# Reading mutations at a nanobody–arabinanase domain interface

The target is an extracellular endo-alpha-(1->5)-L-arabinanase C-terminal domain-containing protein.

Target sequence: MKNKIQLFLFFLLVFSNFGFSQEKTIPAKTNINGVWEDINSGVQNAVAIITEQNGKVIFSHYLEWKGQKFTESGIGKRTGNTIIYTVDVTLPIEGWATQGTHTLTLSADGNTLEGTYIDNKKRTGAIAFKRVR

Starting nanobody, numbered sequentially along the chain: EVQLVESGGGLVQPGRSLTLSCAASGFTSSNNVVGWYRQAPGKQRELVALIDIVVTLYADSVKGRFTISRDNAKNSIYLQMNSLRPEDTALYYCAKVEPKRGYGIDQPPAYWGQGTQVTVSS

All structures and binding effects here are model predictions, and experiments might show something different.

## 1. Q107R

Is Q107R a gain, a loss, or a wash?

Result: A large predicted loss. Q107, in the binder's CDR3 loop, hydrogen-bonds to the backbone of target T124. With arginine, the model finds no reliable binding arrangement. A longer, charged side chain may fit poorly against this strand.

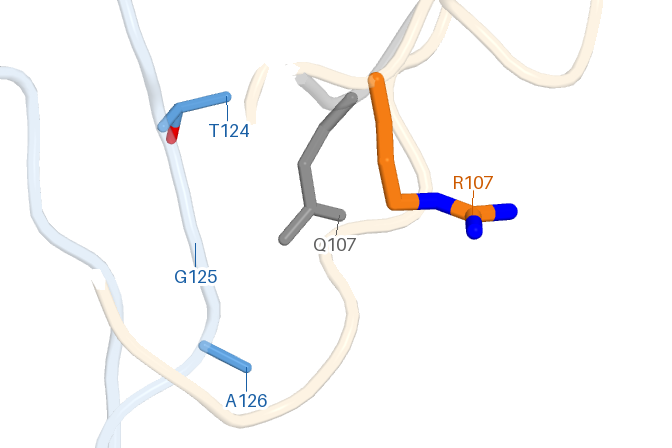
Q107R beside target T124, G125 and A126, with the old side chain gray, the new one orange and target residues blue. The close-ups each come from a single predicted structure, whose polar contacts are dashed; the text follows the consensus of the predictions, so the two can differ.

## 2. V97Y

Is there any binding benefit from V97Y?

Result: Yes, a predicted benefit. In CDR3, V97 only grazes target T124, whereas tyrosine rests against it, probably because the ring reaches farther. Binder D106 also gains contact with target R123, while binder D52 loses its hydrogen bond to target T103. V97Y is carried forward.

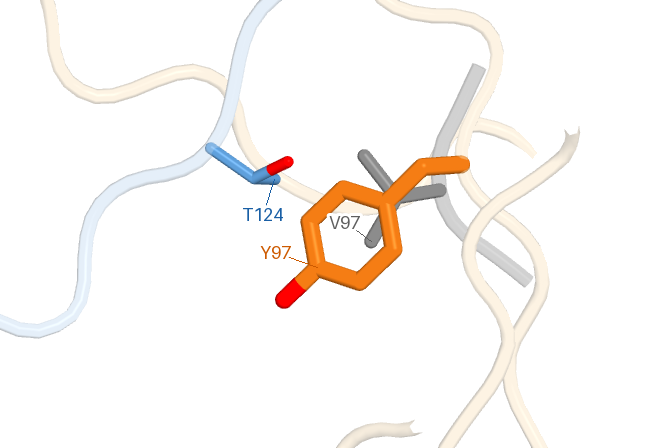
V97Y beside target T124.

## 3. Y103I

Is Y103I neutral as far as binding goes?

Result: No, it is predicted to be detrimental. In CDR3, Y103 hydrogen-bonds to target D38 and N40 and nestles against V43, W96 and I127. Isoleucine still touches N40, W96 and I127 but gives up both bonds and the D38 and V43 contacts, which may explain the decline. Binder D52 regains its bond to target T103, while binder G102 loses its backbone bond to target A126.

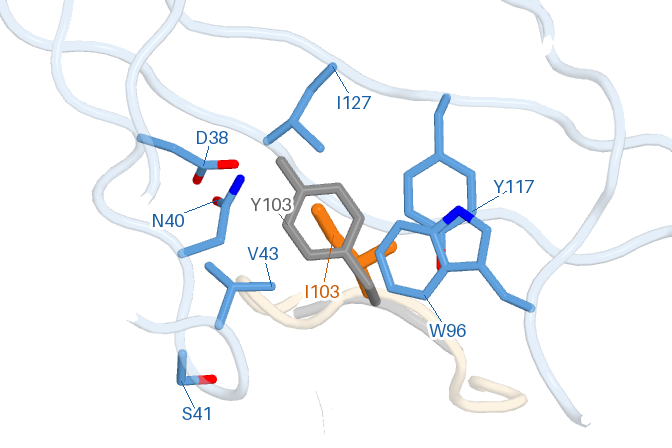
Y103I among target D38, N40, V43, W96 and I127.

## 4. D52T

Does D52T make this nanobody a better binder?

Result: No, a far worse one in the model. In CDR2, D52 lies against target T103 and hydrogen-bonds to T116. The threonine design cannot be placed with confidence, suggesting that these target hydroxyls favor aspartate's carboxylate over a neutral, branched side chain.

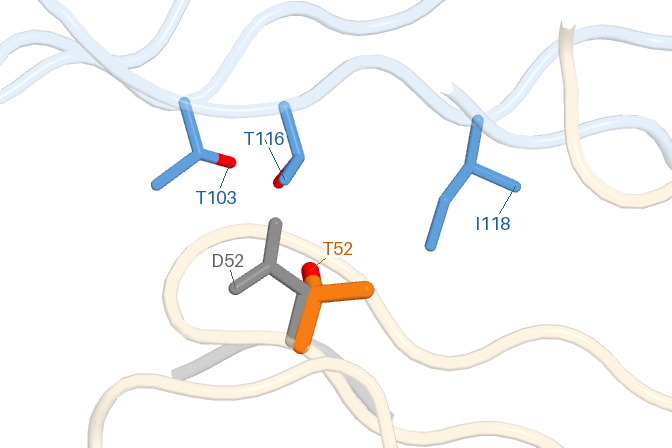
D52T laid onto the earlier pose, near target T103, T116 and I118.

## 5. V33I

Does V33I affect how the nanobody binds?

Result: It doesn't appear to, as predicted binding is about the same. In CDR1, V33 touches target T116, and isoleucine also reaches I118 and T124. The added contacts bring no clear advantage, so the best design so far keeps valine.

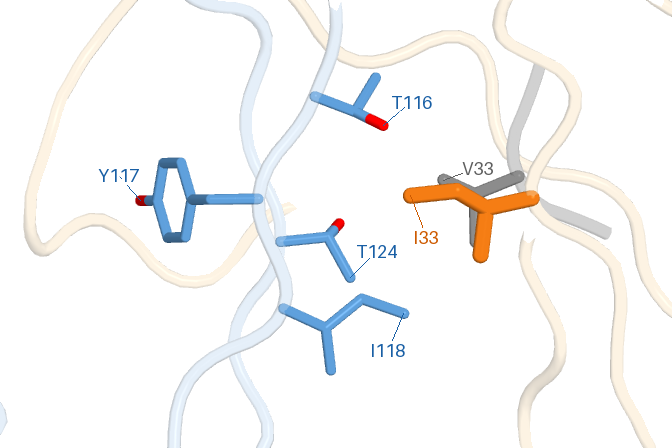
V33I near target T116, I118 and T124.

## 6. V33D

A quick check on V33D: gain, loss, or wash?

Result: A large computed loss. Where valine sits against target T116, aspartate leaves the design without a dependable pose. Since isoleucine is tolerated, the likely problem is burying a charge in a spot suited to nonpolar side chains.

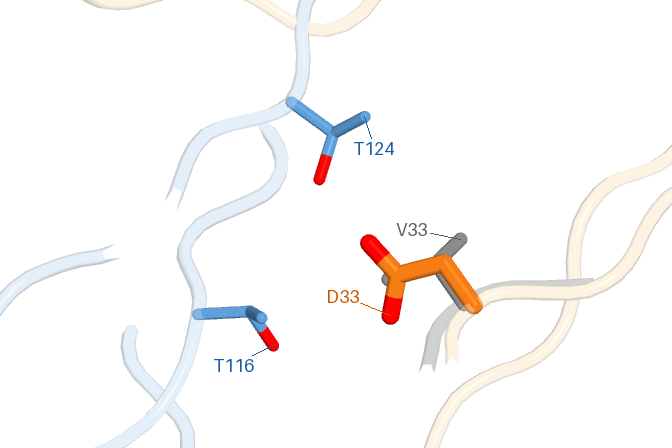
V33D laid onto the earlier pose, near target T116 and T124.

## 7. Y103N

Does Y103N bring any binding benefit?

Result: None. It is a serious predicted liability, and no convincing complex emerges. Asparagine can form hydrogen bonds, but it is probably too short and polar to span target D38, V43, W96 and I127 as tyrosine does.

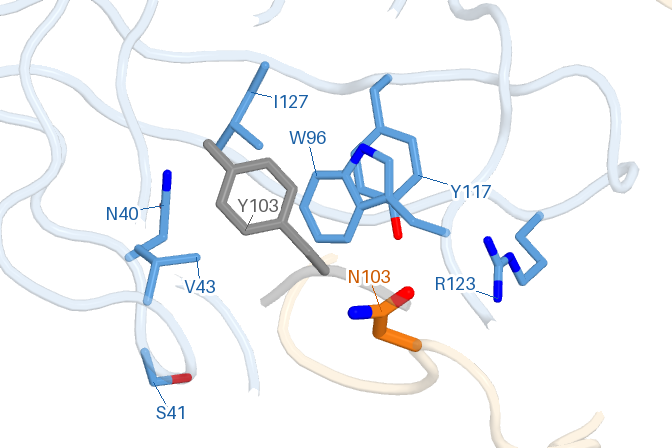
Y103N laid onto the earlier pose, among target N40, V43, W96 and I127.

## 8. G102V

Is G102V a neutral mutation for binding?

Result: No, it is predicted to be beneficial. This CDR3 position keeps its backbone hydrogen bond to target Y117 and loses the one to A126. Binder R101 gains a backbone bond with target S41, binder Y103 settles against target Y117, and binder D52 bonds to target T103 again. Bonds from binder Y103 to target N40 and from binder G104 to target Y117 disappear.

Valine is less flexible than glycine, so it may help by reshaping the loop. G102V joins V97Y in the best design so far.

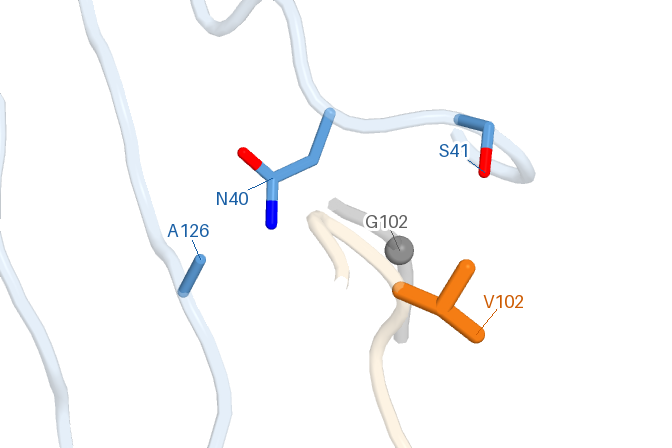
G102V near target N40, S41 and A126.

## 9. R101S

Does R101S make for a better binder?

Result: No, the prediction is a much worse one. In CDR3, R101 forms a salt bridge with target E114, lies along N40, A126 and A128, and bonds through its backbone to S41. The serine design has no trustworthy pose, plausibly because it lacks arginine's charge and reach.

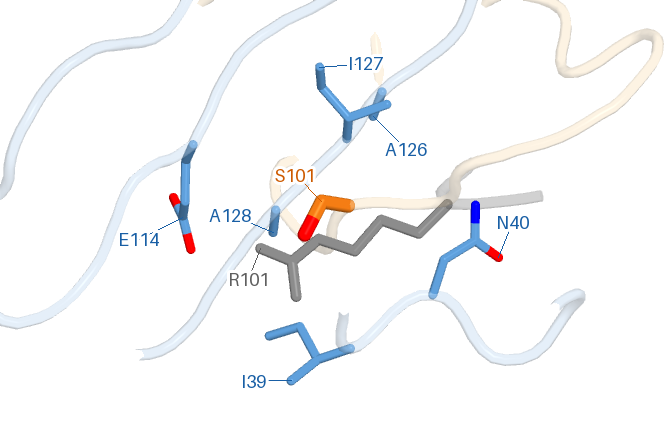
R101S near target N40, E114, A126 and A128.

## 10. R101Y

Does R101Y change how the nanobody binds the target?

Result: It seems to, as modelled binding weakens sharply. No reliable placement is found. Tyrosine offers more bulk than serine, but a neutral ring presumably cannot replace arginine's pairing with target E114.

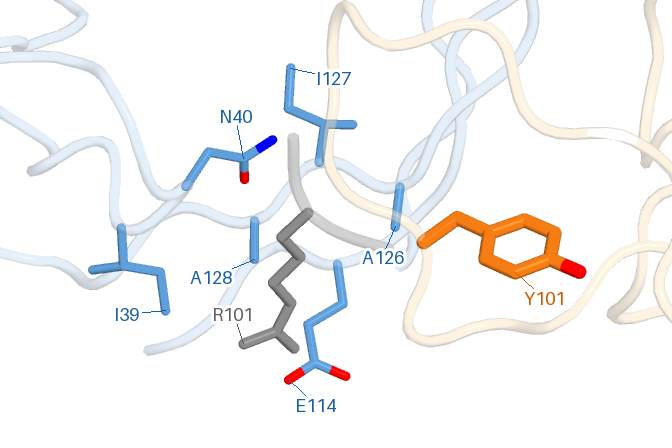
R101Y laid onto the earlier pose, near target N40, E114 and A126.

## 11. R101W

Does R101W come out as a gain, a loss, or a wash?

Result: A large predicted loss, with the bound arrangement left uncertain. Tryptophan's rigid, uncharged rings seem a poor substitute for a flexible chain that follows target A126 and A128 and meets E114.

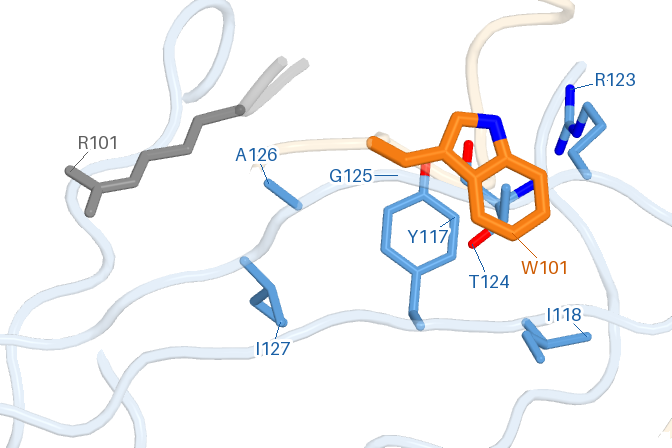
R101W laid onto the earlier pose, with target Y117, I118 and R123 through I127.

## 12. Y103F

Is any binding benefit expected from Y103F?

Result: None. It is a major liability in the model. Phenylalanine keeps the ring contacts with target N40, V43, W96, Y117 and I127, but neither touches nor bonds to D38. This points to an important role for tyrosine's hydroxyl. Isoleucine also lacks it yet costs less in an earlier design, a difference the contacts do not settle.

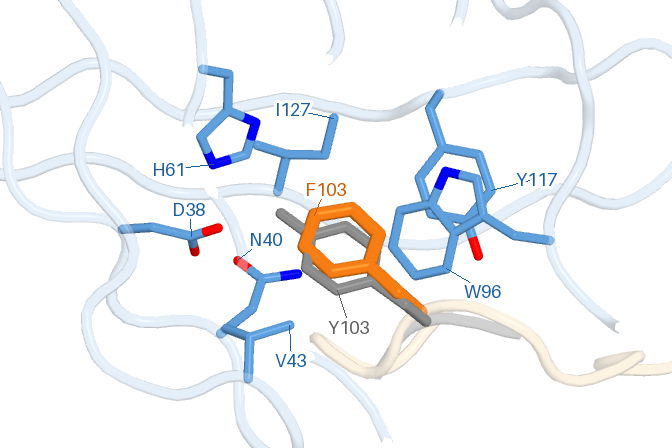
Y103F among target D38, N40, V43, W96, Y117 and I127.

## 13. Y103H

As far as binding goes, is Y103H neutral?

Result: No, it is computed to be detrimental. Histidine keeps a hydrogen bond to target D38 and adds a backbone bond with S41, but loses contact with Y117. Binder V102 also loses its bond to target Y117, and binder D60 its salt bridge with target K122. Bonding to D38 is apparently not enough without tyrosine's larger ring.

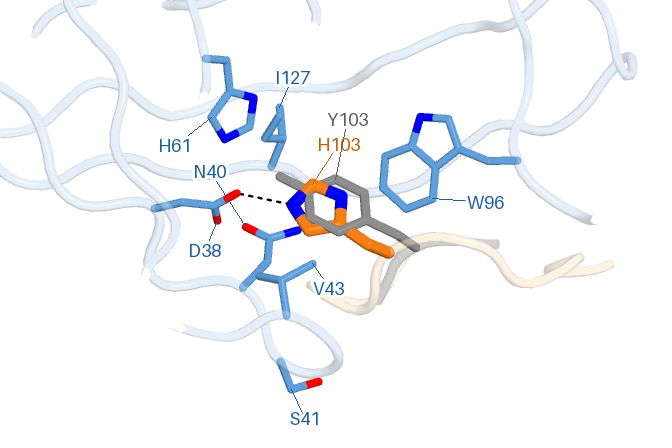
Y103H among target D38, N40, S41, V43, W96 and I127.

## 14. V55H

Is the nanobody a better binder with V55H?

Result: No, it is predicted to be far worse. In CDR2, V55 rests on target I84 and T101. With histidine, the model cannot settle on a complex, perhaps because a larger, more polar ring crowds this patch.

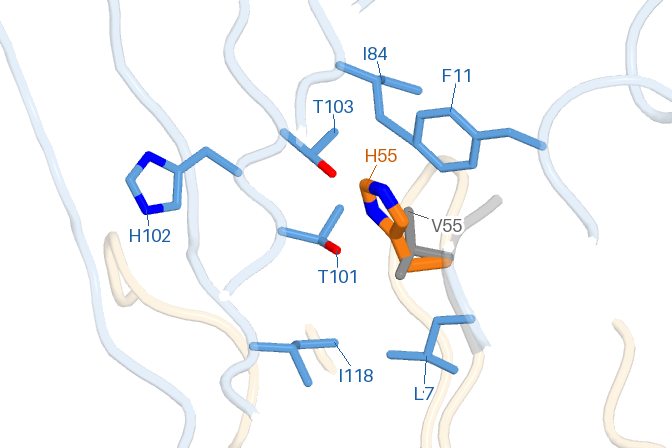
V55H laid onto the earlier pose, near target I84, T101, T103 and I118.

## 15. Q107K

Does Q107K have an effect on binding?

Result: It seems to, with predicted binding much weaker. In the best design so far, Q107 only brushes target Y117, T124 and G125, yet the lysine design has no credible pose. Such light contacts explain little, although the similar outcome with arginine suggests that positive charge is unwelcome here.

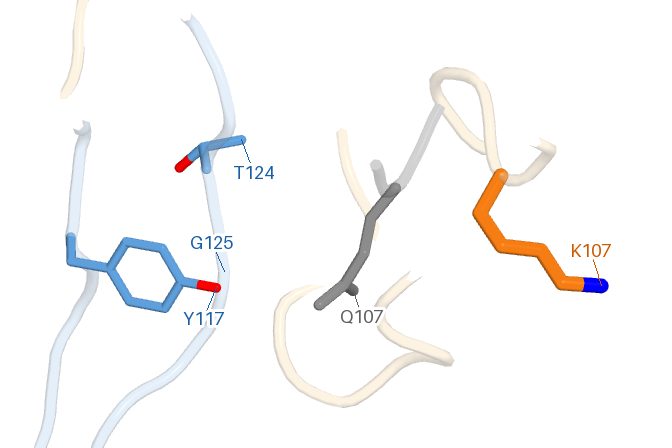
Q107K laid onto the earlier pose, near target Y117, T124 and G125.

## 16. L57D

What does L57D bring: gain, loss, or wash?

Result: A large modelled loss. In CDR2, L57 leans on target I118 and K122. Aspartate might in principle pair with that lysine, but no dependable complex results. The likely need is nonpolar contact with the isoleucine and the lysine's carbon chain.

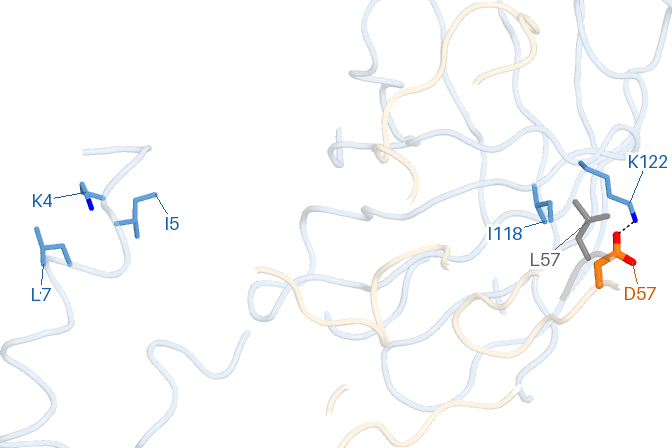
L57D near target I118 and K122.

## 17. I53L

Does binding benefit from I53L?

Result: Yes, a benefit is predicted. In CDR2, I53 touches target T103. Leucine keeps that contact and adds T82, while binder V54 comes against target I84. The two side chains are the same size, so leucine's different branching probably fits these strands better. I53L is carried forward.

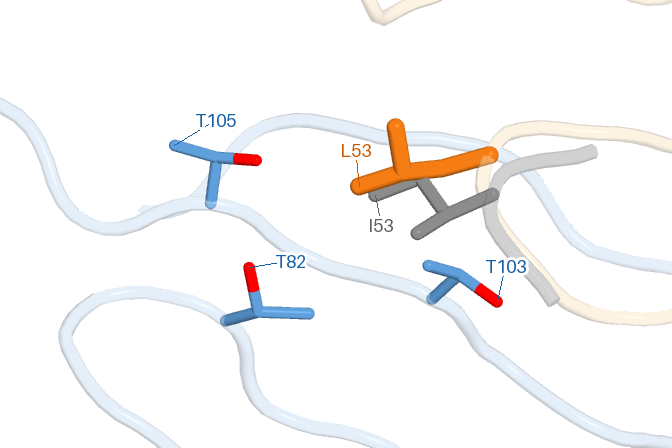
I53L near target T82, T103 and T105.

## 18. R101P

Is R101P neutral for binding?

Result: No, it is predicted to be detrimental. Proline keeps the backbone bonds to target S41 and the contacts with N40 and A126, but loses A128 and the E114 salt bridge. Binder Y103 also parts from target I127. Proline costs less than serine, tyrosine or tryptophan, possibly because it holds the loop's shape, though this design also carries I53L.

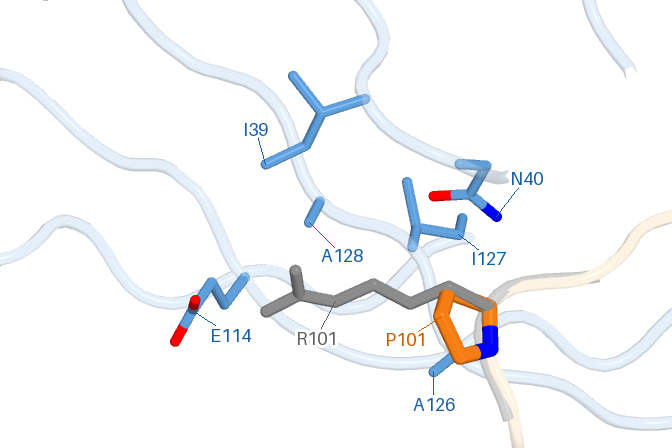
R101P near target N40, E114, A126 and A128.

## The best design and what the target favors

The best design overall combines V97Y, G102V and I53L. It is predicted to bind far better than the start, and its interface is modelled with confidence.

Final sequence: EVQLVESGGGLVQPGRSLTLSCAASGFTSSNNVVGWYRQAPGKQRELVALIDLVVTLYADSVKGRFTISRDNAKNSIYLQMNSLRPEDTALYYCAKYEPKRVYGIDQPPAYWGQGTQVTVSS

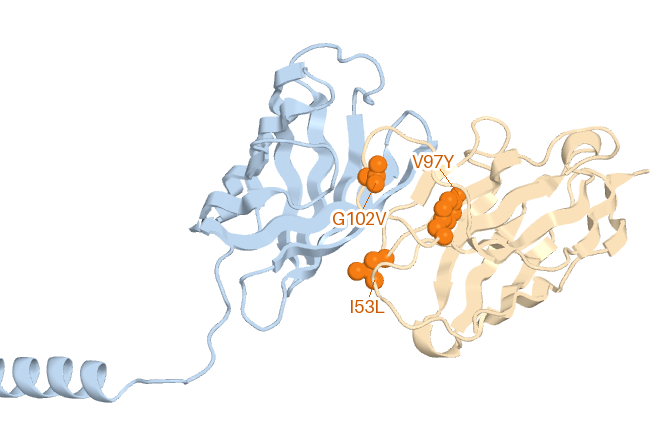
The whole final complex, with the target pale blue, the binder pale orange and the side chains of L53, Y97 and V102 as orange spheres.

In CDR3, the predictions favor tyrosine at binder position 103, with its hydroxyl bonded to target D38 and its ring among V43, W96, Y117 and I127. They favor arginine at binder 101 to pair with target E114, valine over glycine at 102, and tyrosine over valine at 97 to reach target T124.

In CDR2, they favor aspartate at binder 52, bonded to target T103 and T116, with nonpolar neighbors along the strands. Leucine suits position 53 against target T82 and T103, compact valine suits 55 against target T101, and leucine suits 57 against target I118 and K122. In CDR1, either valine or isoleucine serves at 33.

On the binder, the predictions argue against aspartate at 33 or 57, threonine at 52, histidine at 55 and positive charge at 107. They also disfavor every replacement tried for R101 and Y103, even one that removes only a hydroxyl.